Mutations in a minibinder against a cyanobacterial cyclic nucleotide-binding domain-containing protein

The target was a cyclic nucleotide-binding domain-containing protein from Cyanobacteriota.

Target sequence: MMKRVLFVLGVLEDDDIDWLLTVGQRLEFHAGDVLIRQQQQAEAIYLLLDGTLHVSVASWPDQIIAELSSGEVVGEMSFVDTRPPSATVTAATPALLLAIPWSPLQSMLQQDSRFAARFYRALAILLSSRLRTTVQHLEGEHWQPVVLSDQECSRDMAETISLGGIRFDWLMRRLRDNPTAPTEADWPTSEPE

Starting binder: QSVKEALKELKERIEDLEKELKEAEEDDDDDDPETPKLLYFLEEMESVVDLLMNLDDPEEAEYLFYEIKDIYKVVFKIAKAKAR

Backbone model:
Amino acid sequence: MMKRVLFVLGVLEDDDIDWLLTVGQRLEFHAGDVLIRQQQQAEAIYLLLDGTLHVSVASWPDQIIAELSSGEVVGEMSFVDTRPPSATVTAATPALLLAIPWSPLQSMLQQDSRFAARFYRALAILLSSRLRTTVQHLEGEHWQPVVLSDQECSRDMAETISLGGIRFDWLMRRLRDNPTAPTEADWPTSEPE
Amino acid sequence: QSVKEALKELKERIEDLEKELKEAEEDDDDDDPETPKLLYFLEEMESVVDLLMNLDDPEEAEYLFYEIKDIYKVVFKIAKAKAR
């Protein structure tokens, strides 16, 4: 389940999502395909809609240092800090992504401060959630969630994810029904209806 | 203001920890499969700190800052145990 992508969709407004779909490109990868190469200039952020990715570094080429599942954002570190990628990202399974190019994204963030506020907020919360999950694996079973904030944050987060799910389903149906939609070859074979 | 100053301090602490881990790796590189994972995680934490500096809601930035600070404390303990 891609709860993190659904959260982003729930924080954004319908016009924001329409814009992301307009500038974004749906990509399909086979297992073994490289999405991001270490030290090679990054030009997009990716939303992982389906599949699994592996993160590795050249100094330890045989070791998977992280695994990314559906609902995760990829390429965000280079976008945020403007440095080349510090790791290589490879598809571990067939993967479906939405690629959002840097140039139109940077322009929109500069021109529309309300979009920028919603986008940065969504990304900050999403990545903070990913950090919490990752540290639980580093610490093993001793990680304790934030005690008091969890109650309030979890409820708001769940409502936002629910809204995002409704918007995702609606937008996917629109893409299916749109006679001028981009190529259908990038779609997974499931649920053609 | 005080959240942005706290974020800057946290970023400096993360950078110091990265430097310490890189220096420890140079001294003992026999069995360091976890060091690349910790360094990758610390870079992710830095990116989140930079992102929080861009938030326009100071109450939300403060809330997320305390979550990241708690995560940093856990990672600091793990990294120090590895670097000794």

All structures were predicted, and the binding outcomes were computed from them rather than measured.

(1) Next to the starting parent, the Phe41Tyr/Asp70Arg/Val74Tyr variant was predicted to bind worse. In binder helix 2, Phe41 had lain against target Leu131, Thr134, Val135 and Leu138. Tyr41 lost Leu131 and Val135, perhaps because its hydroxyl suited this largely nonpolar surface poorly. Arg70 reached target Val146, and Tyr74 kept the valine's partners.

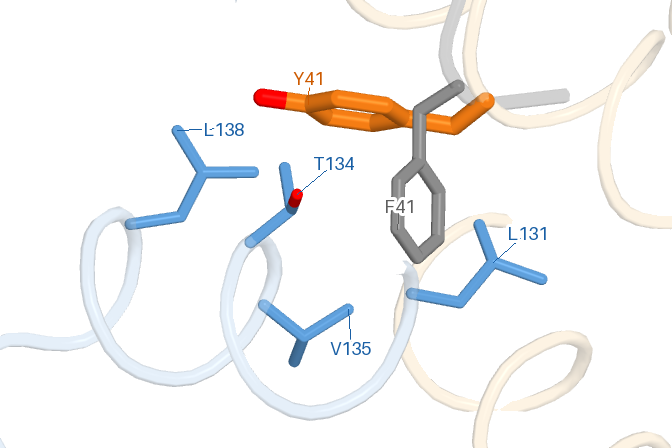
Phe41Tyr beside target Leu131, Thr134, Val135 and Leu138, with the old side chain gray, the new orange and target residues blue. Dashes in these pictures mark polar contacts in a single prediction; a bond that most other predictions lack is treated as absent in the text.

(2) Tyr40Thr/Leu64Val/Ile78Thr seemed to hurt predicted binding greatly. The variant could not be placed reliably, so its contacts were unknown. Tyr40 had covered target Val55, Ile65, Met77 and Ala87, while Leu64 and Ile78 had met target Ile125 and Leu138, respectively. Shrinking all three plausibly removed too much hydrophobic surface.

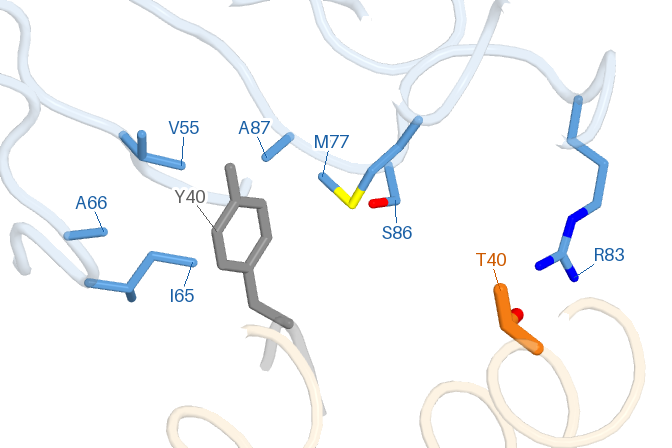
Tyr40Thr, superimposed on the parent's pose, near target Val55, Ile65, Met77 and Ala87.

(3) For the binder carrying Lys37Glu/Leu38Lys/Ile71Val/Val74Phe, modelled association was strongly disfavored relative to the parent. Again, no dependable arrangement emerged. Lys37 had rested on target Ile65, and Ile71 and Val74 around target Val135, but which mutation mattered remained unresolved.

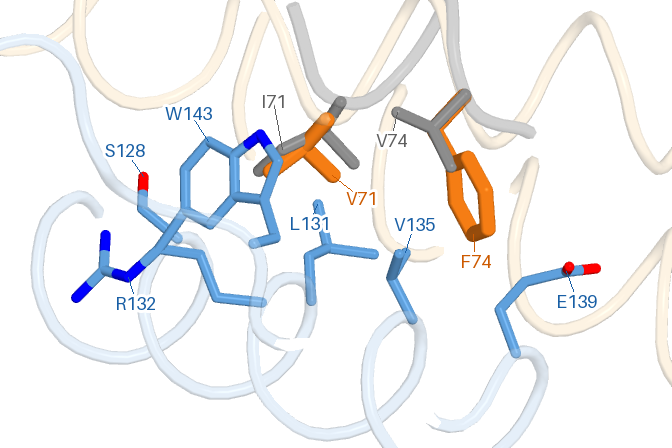
Ile71Val and Val74Phe near target Leu131, Arg132, Val135 and Glu139.

(4) According to the prediction, Pro33Gly/Glu34Lys/Ser47Thr likely enhanced binding. Ser47 had touched target Met77; Thr47 also reached Val80, suggesting that its added methyl group filled a small hydrophobic space. Gly33 remained peripheral and Lys34 had no lasting partner, although neither was tested separately. Binder Asn54 lost target Tyr120. This variant became the parent.

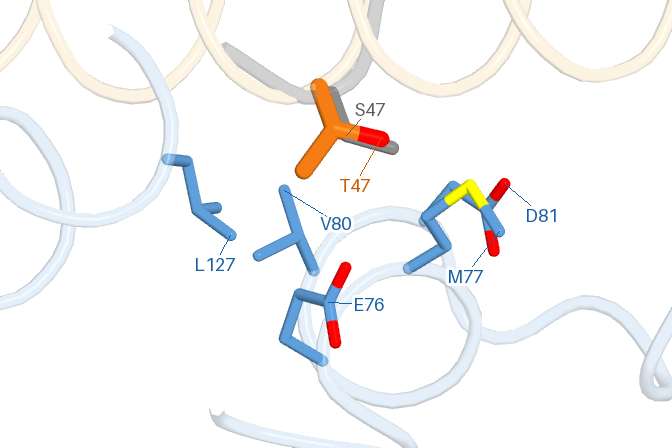
Ser47Thr among target Glu76, Met77, Val80 and Asp81.

(5) The computed result for Leu51Tyr/Glu60Gln/Leu64Ile was much poorer binding. Leu51 had nestled among target Val80, Tyr120, Leu123 and Ala124, and Glu60 had formed a salt bridge with target Arg121. The binder shifted, leaving none of the new side chains in steady contact. Tyrosine may have been too bulky for that pocket, and glutamine lacked the charge for the bridge.

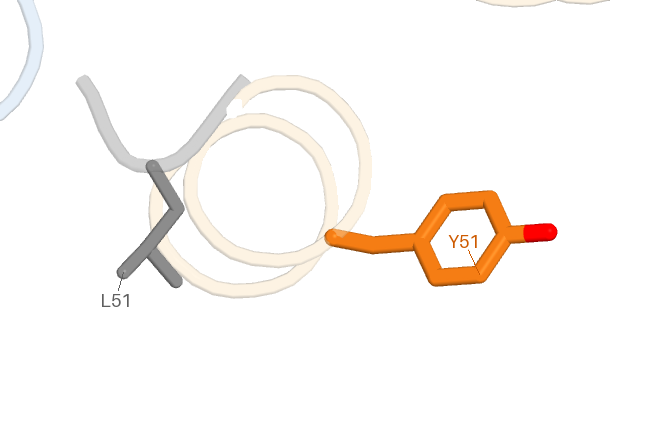
Leu51Tyr, with the parent superimposed on the new pose and no target residue near enough to draw.

(6) Compared with the parent, the Asp30Gln/Lys34Arg/Tyr40Leu/Glu60Tyr variant was expected to bind worse. Leu40 retained only target Ile65 from the broad patch under the aromatic ring. Tyr60 lay against target Arg121 and Ile125 but gave up the salt bridge. Either loss could have contributed; binder positions 30 and 34 stayed out of steady contact.

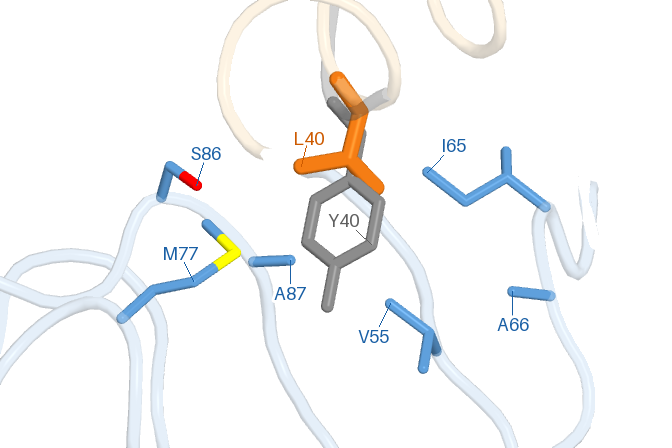
Tyr40Leu beside target Val55, Ile65, Ala66, Met77 and Ala87.

(7) Glu18Arg/Asp31Asn/Glu46Ser/Leu51Val seemed to help predicted binding. Val51 kept target Val80, Leu123 and Ala124 but released Tyr120, which binder Asn54 regained. Binder Thr47 and Ile71 also reached target Glu76 and Trp143, respectively. The smaller valine may have let the helices settle closer, though its effect was not isolated. Asn31 and Ser46 had no stable partners, and Arg18 approached the like-charged target Arg83. All four mutations were carried forward in the new parent.

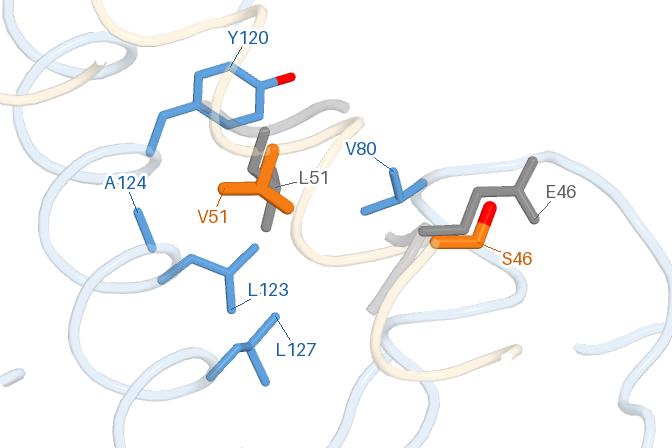
Leu51Val and Glu46Ser, with target Val80, Tyr120, Leu123 and Ala124.

(8) With Glu43Lys/Asn54Pro/Glu67Asp, computed association was strongly disfavored. Lys43 exchanged a hydrogen bond to target Ser86 for a salt bridge to Asp81, but brought its positive charge near Arg83. Asp67 still paired with target Arg132, yet lost the packing against it and Val146. Pro54 retained target Tyr120 but, lacking a backbone amide hydrogen, may have disturbed the end of helix 2.

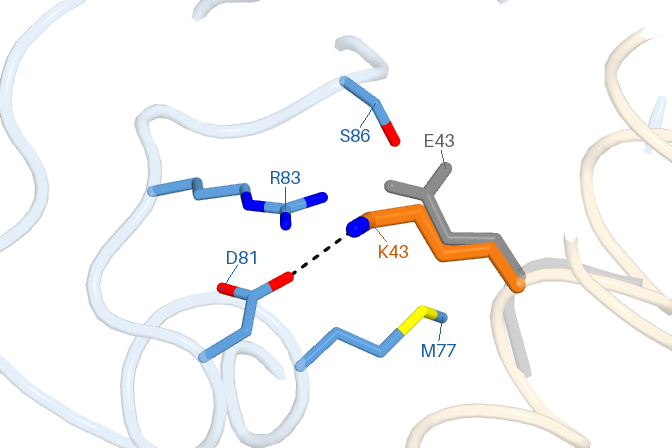
Glu43Lys beside target Met77, Asp81, Arg83 and Ser86.

(9) As modelled, Arg18Gln/Glu25His/Tyr40Leu/Phe41Ser likely diminished binding. Leu40 again held only target Ile65, and Ser41 merely grazed the target helix bearing Leu131 and Val135. Losing both rings probably outweighed any relief from removing the charge near target Arg83.

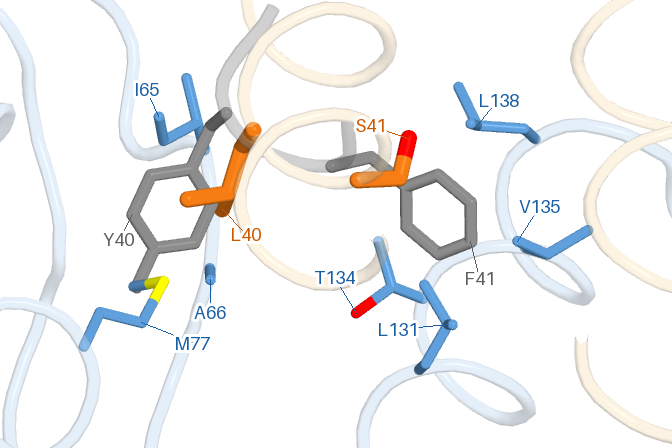
Tyr40Leu and Phe41Ser near target Ile65, Met77, Leu131 and Val135.

(10) The predicted outcome of Glu25Phe/Tyr40Phe/Thr47Trp was poorer binding. Without the hydroxyl, Phe40 lost target Ala66 and Met77. Trp47 kept target Met77 and reached Asp81 but left Glu76 and Val80, suggesting that it could not occupy threonine's small niche. Phe25 found no steady partner.

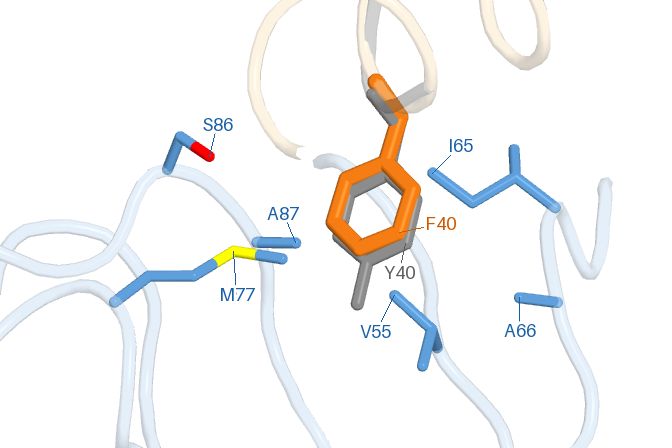
Tyr40Phe beside target Val55, Ile65, Ala66, Met77 and Ala87.

(11) Next to the parent, the Val51Phe/Glu67Met/Val74Lys variant was predicted to bind far worse. Phe51 touched more of the target, adding Glu76, Tyr120 and Leu127, but may have crowded the pocket. Met67 forfeited the salt bridge to target Arg132. Lys74 gained one with target Glu139, while both it and binder Ile71 lost target Trp143.

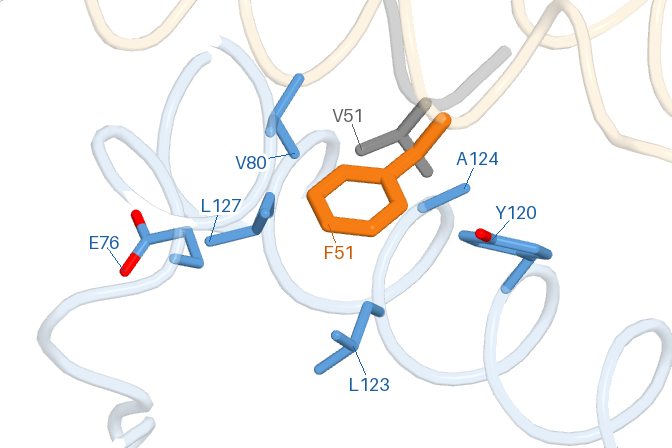
Val51Phe among target Val80, Tyr120, Leu123, Ala124 and Leu127.

(12) Glu44Lys/Leu52Ile/Asn54Asp/Leu64Met appeared to hurt modelled binding. Charge reversal at binder position 44 replaced a salt bridge to target Arg130 with one to Glu76, possibly a less useful pairing. Ile52 stayed marginal, Asp54 kept target Tyr120, and Met64 settled against target Ala124 and Ile125.

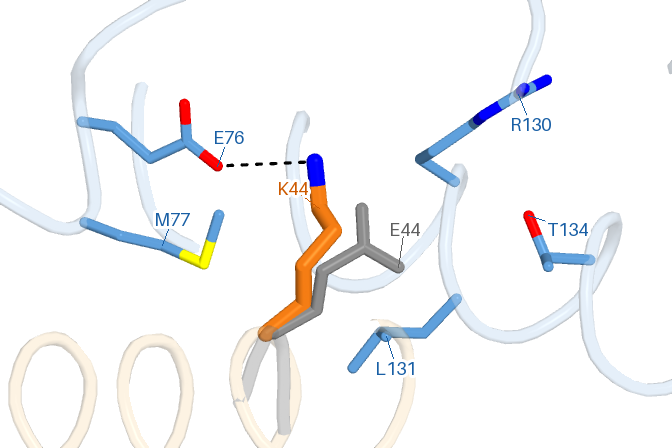
Glu44Lys near target Glu76, Met77 and Arg130.

(13) For the binder carrying Thr47Ser/Asp50Pro/Leu55Phe/Asp70Tyr, predicted association was strongly disfavored. Ser47 hydrogen-bonded to target Asp81 but lost Glu76 and Val80, and Phe55 lost target Tyr120. Tyr70 met target Trp143 as binder Ile71 left it. Pro50 preserved the contact with target Val80, but a proline within helix 2 probably strained the backbone.

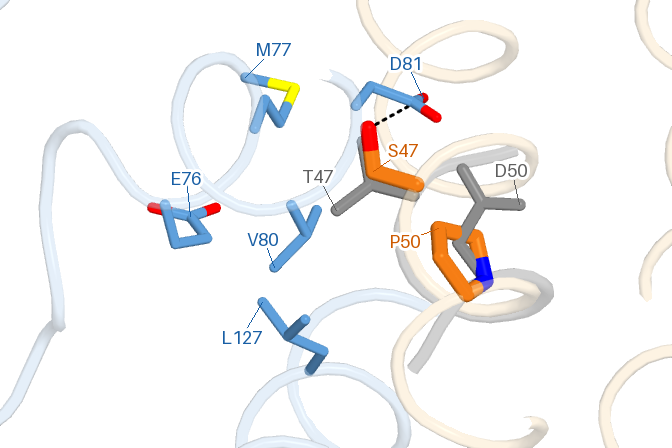
Thr47Ser and Asp50Pro beside target Glu76, Met77, Val80 and Asp81.

(14) By the computed comparison, Tyr40Asn/Phe41Thr/Val48Gln/Val51Tyr likely diminished binding. Asn40 and Thr41 retained only target Ile65 and Thr134, respectively. Gln48 hydrogen-bonded to the backbone of target Ala124, and Tyr51 gained target Leu127 while losing Val80. These additions apparently could not replace the lost aromatic packing.

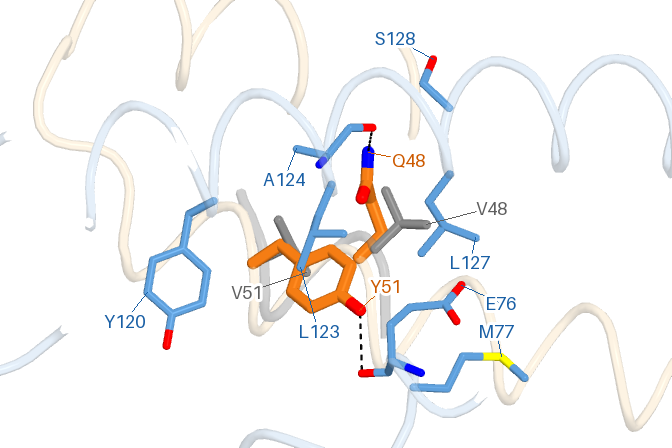
Val51Tyr and Val48Gln near target Tyr120, Leu123, Ala124 and Leu127.

(15) Glu44Asp/Asp50Ser/Leu64Gly left predicted binding essentially unaffected, and the parent was kept. Asp44 preserved the bridge to target Arg130 and added Leu131, although it lay near the like-charged Glu76. Ser50 traded target Val80 for a hydrogen bond to Asp81. Leu64 had only brushed the target, so glycine removed little direct contact. Gains and losses may have balanced.

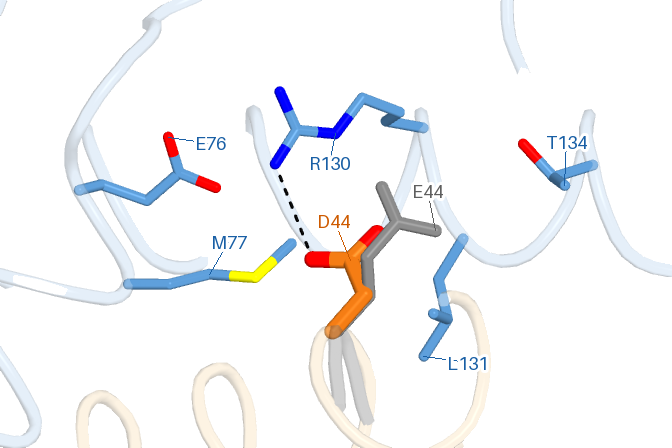
Glu44Asp beside target Glu76, Met77, Arg130 and Leu131.

(16) Relative to the parent, the Glu25Leu/Glu43Asp/Glu44Asp/Leu55Phe variant was expected to bind far worse. The shorter Asp43 lost the hydrogen bond to target Ser86 and most of its contact with Met77, and binder Tyr40 lost target Ala87. Asp44 behaved as in variant 15, Phe55 kept leucine's partners, and Leu25 met target Trp60. Shortening position 43 was thus a plausible cause, though not an isolated one.

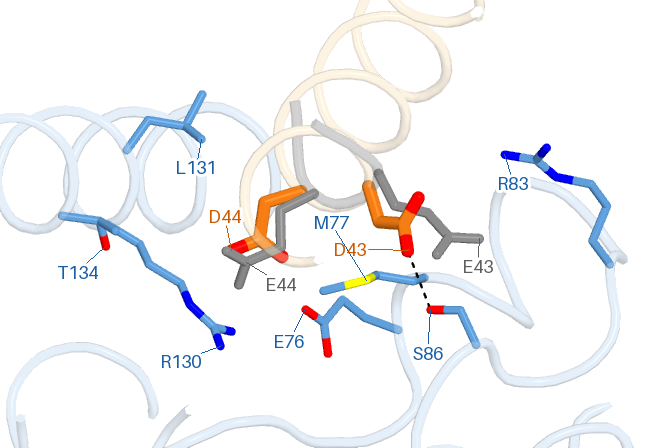
Glu44Asp and Glu43Asp near target Glu76, Met77, Ser86 and Arg130.

The best design was variant 7, predicted to bind far better than the starting binder. It combined Pro33Gly, Glu34Lys and Ser47Thr with Glu18Arg, Asp31Asn, Glu46Ser and Leu51Val.

Final binder: QSVKEALKELKERIEDLRKELKEAEEDDDDNDGKTPKLLYFLEEMSTVVDVLMNLDDPEEAEYLFYEIKDIYKVVFKIAKAKAR

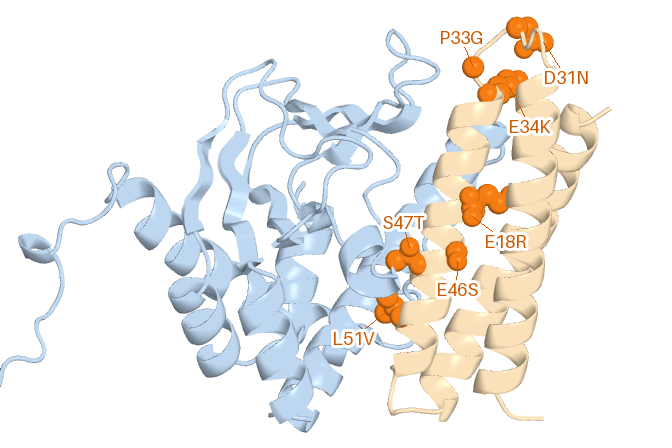
The final complex, with the target pale blue, the binder pale orange and side chains differing from the start as orange spheres.

Because mutations came in groups, preferences at single positions remained inferences. In binder helix 2, the predictions favored aromatic Tyr40 over target Val55, Ile65 and Met77, and Phe41 against target Leu131 and Val135. Compact, branched Thr47 and Val51 were favored beside target Val80. Polar support came from Glu43, long enough to reach target Ser86, and from acidic residues at binder positions 44, 60 and 67, facing target Arg130, Arg121 and Arg132, respectively. In helix 3, nonpolar Ile71 and Val74 covered target Val135 and Trp143. The predictions disfavored variants that replaced Tyr40 or Phe41, put aromatic bulk at binder positions 47, 51 or 55, removed the salt bridges to those arginines, or introduced proline late in helix 2.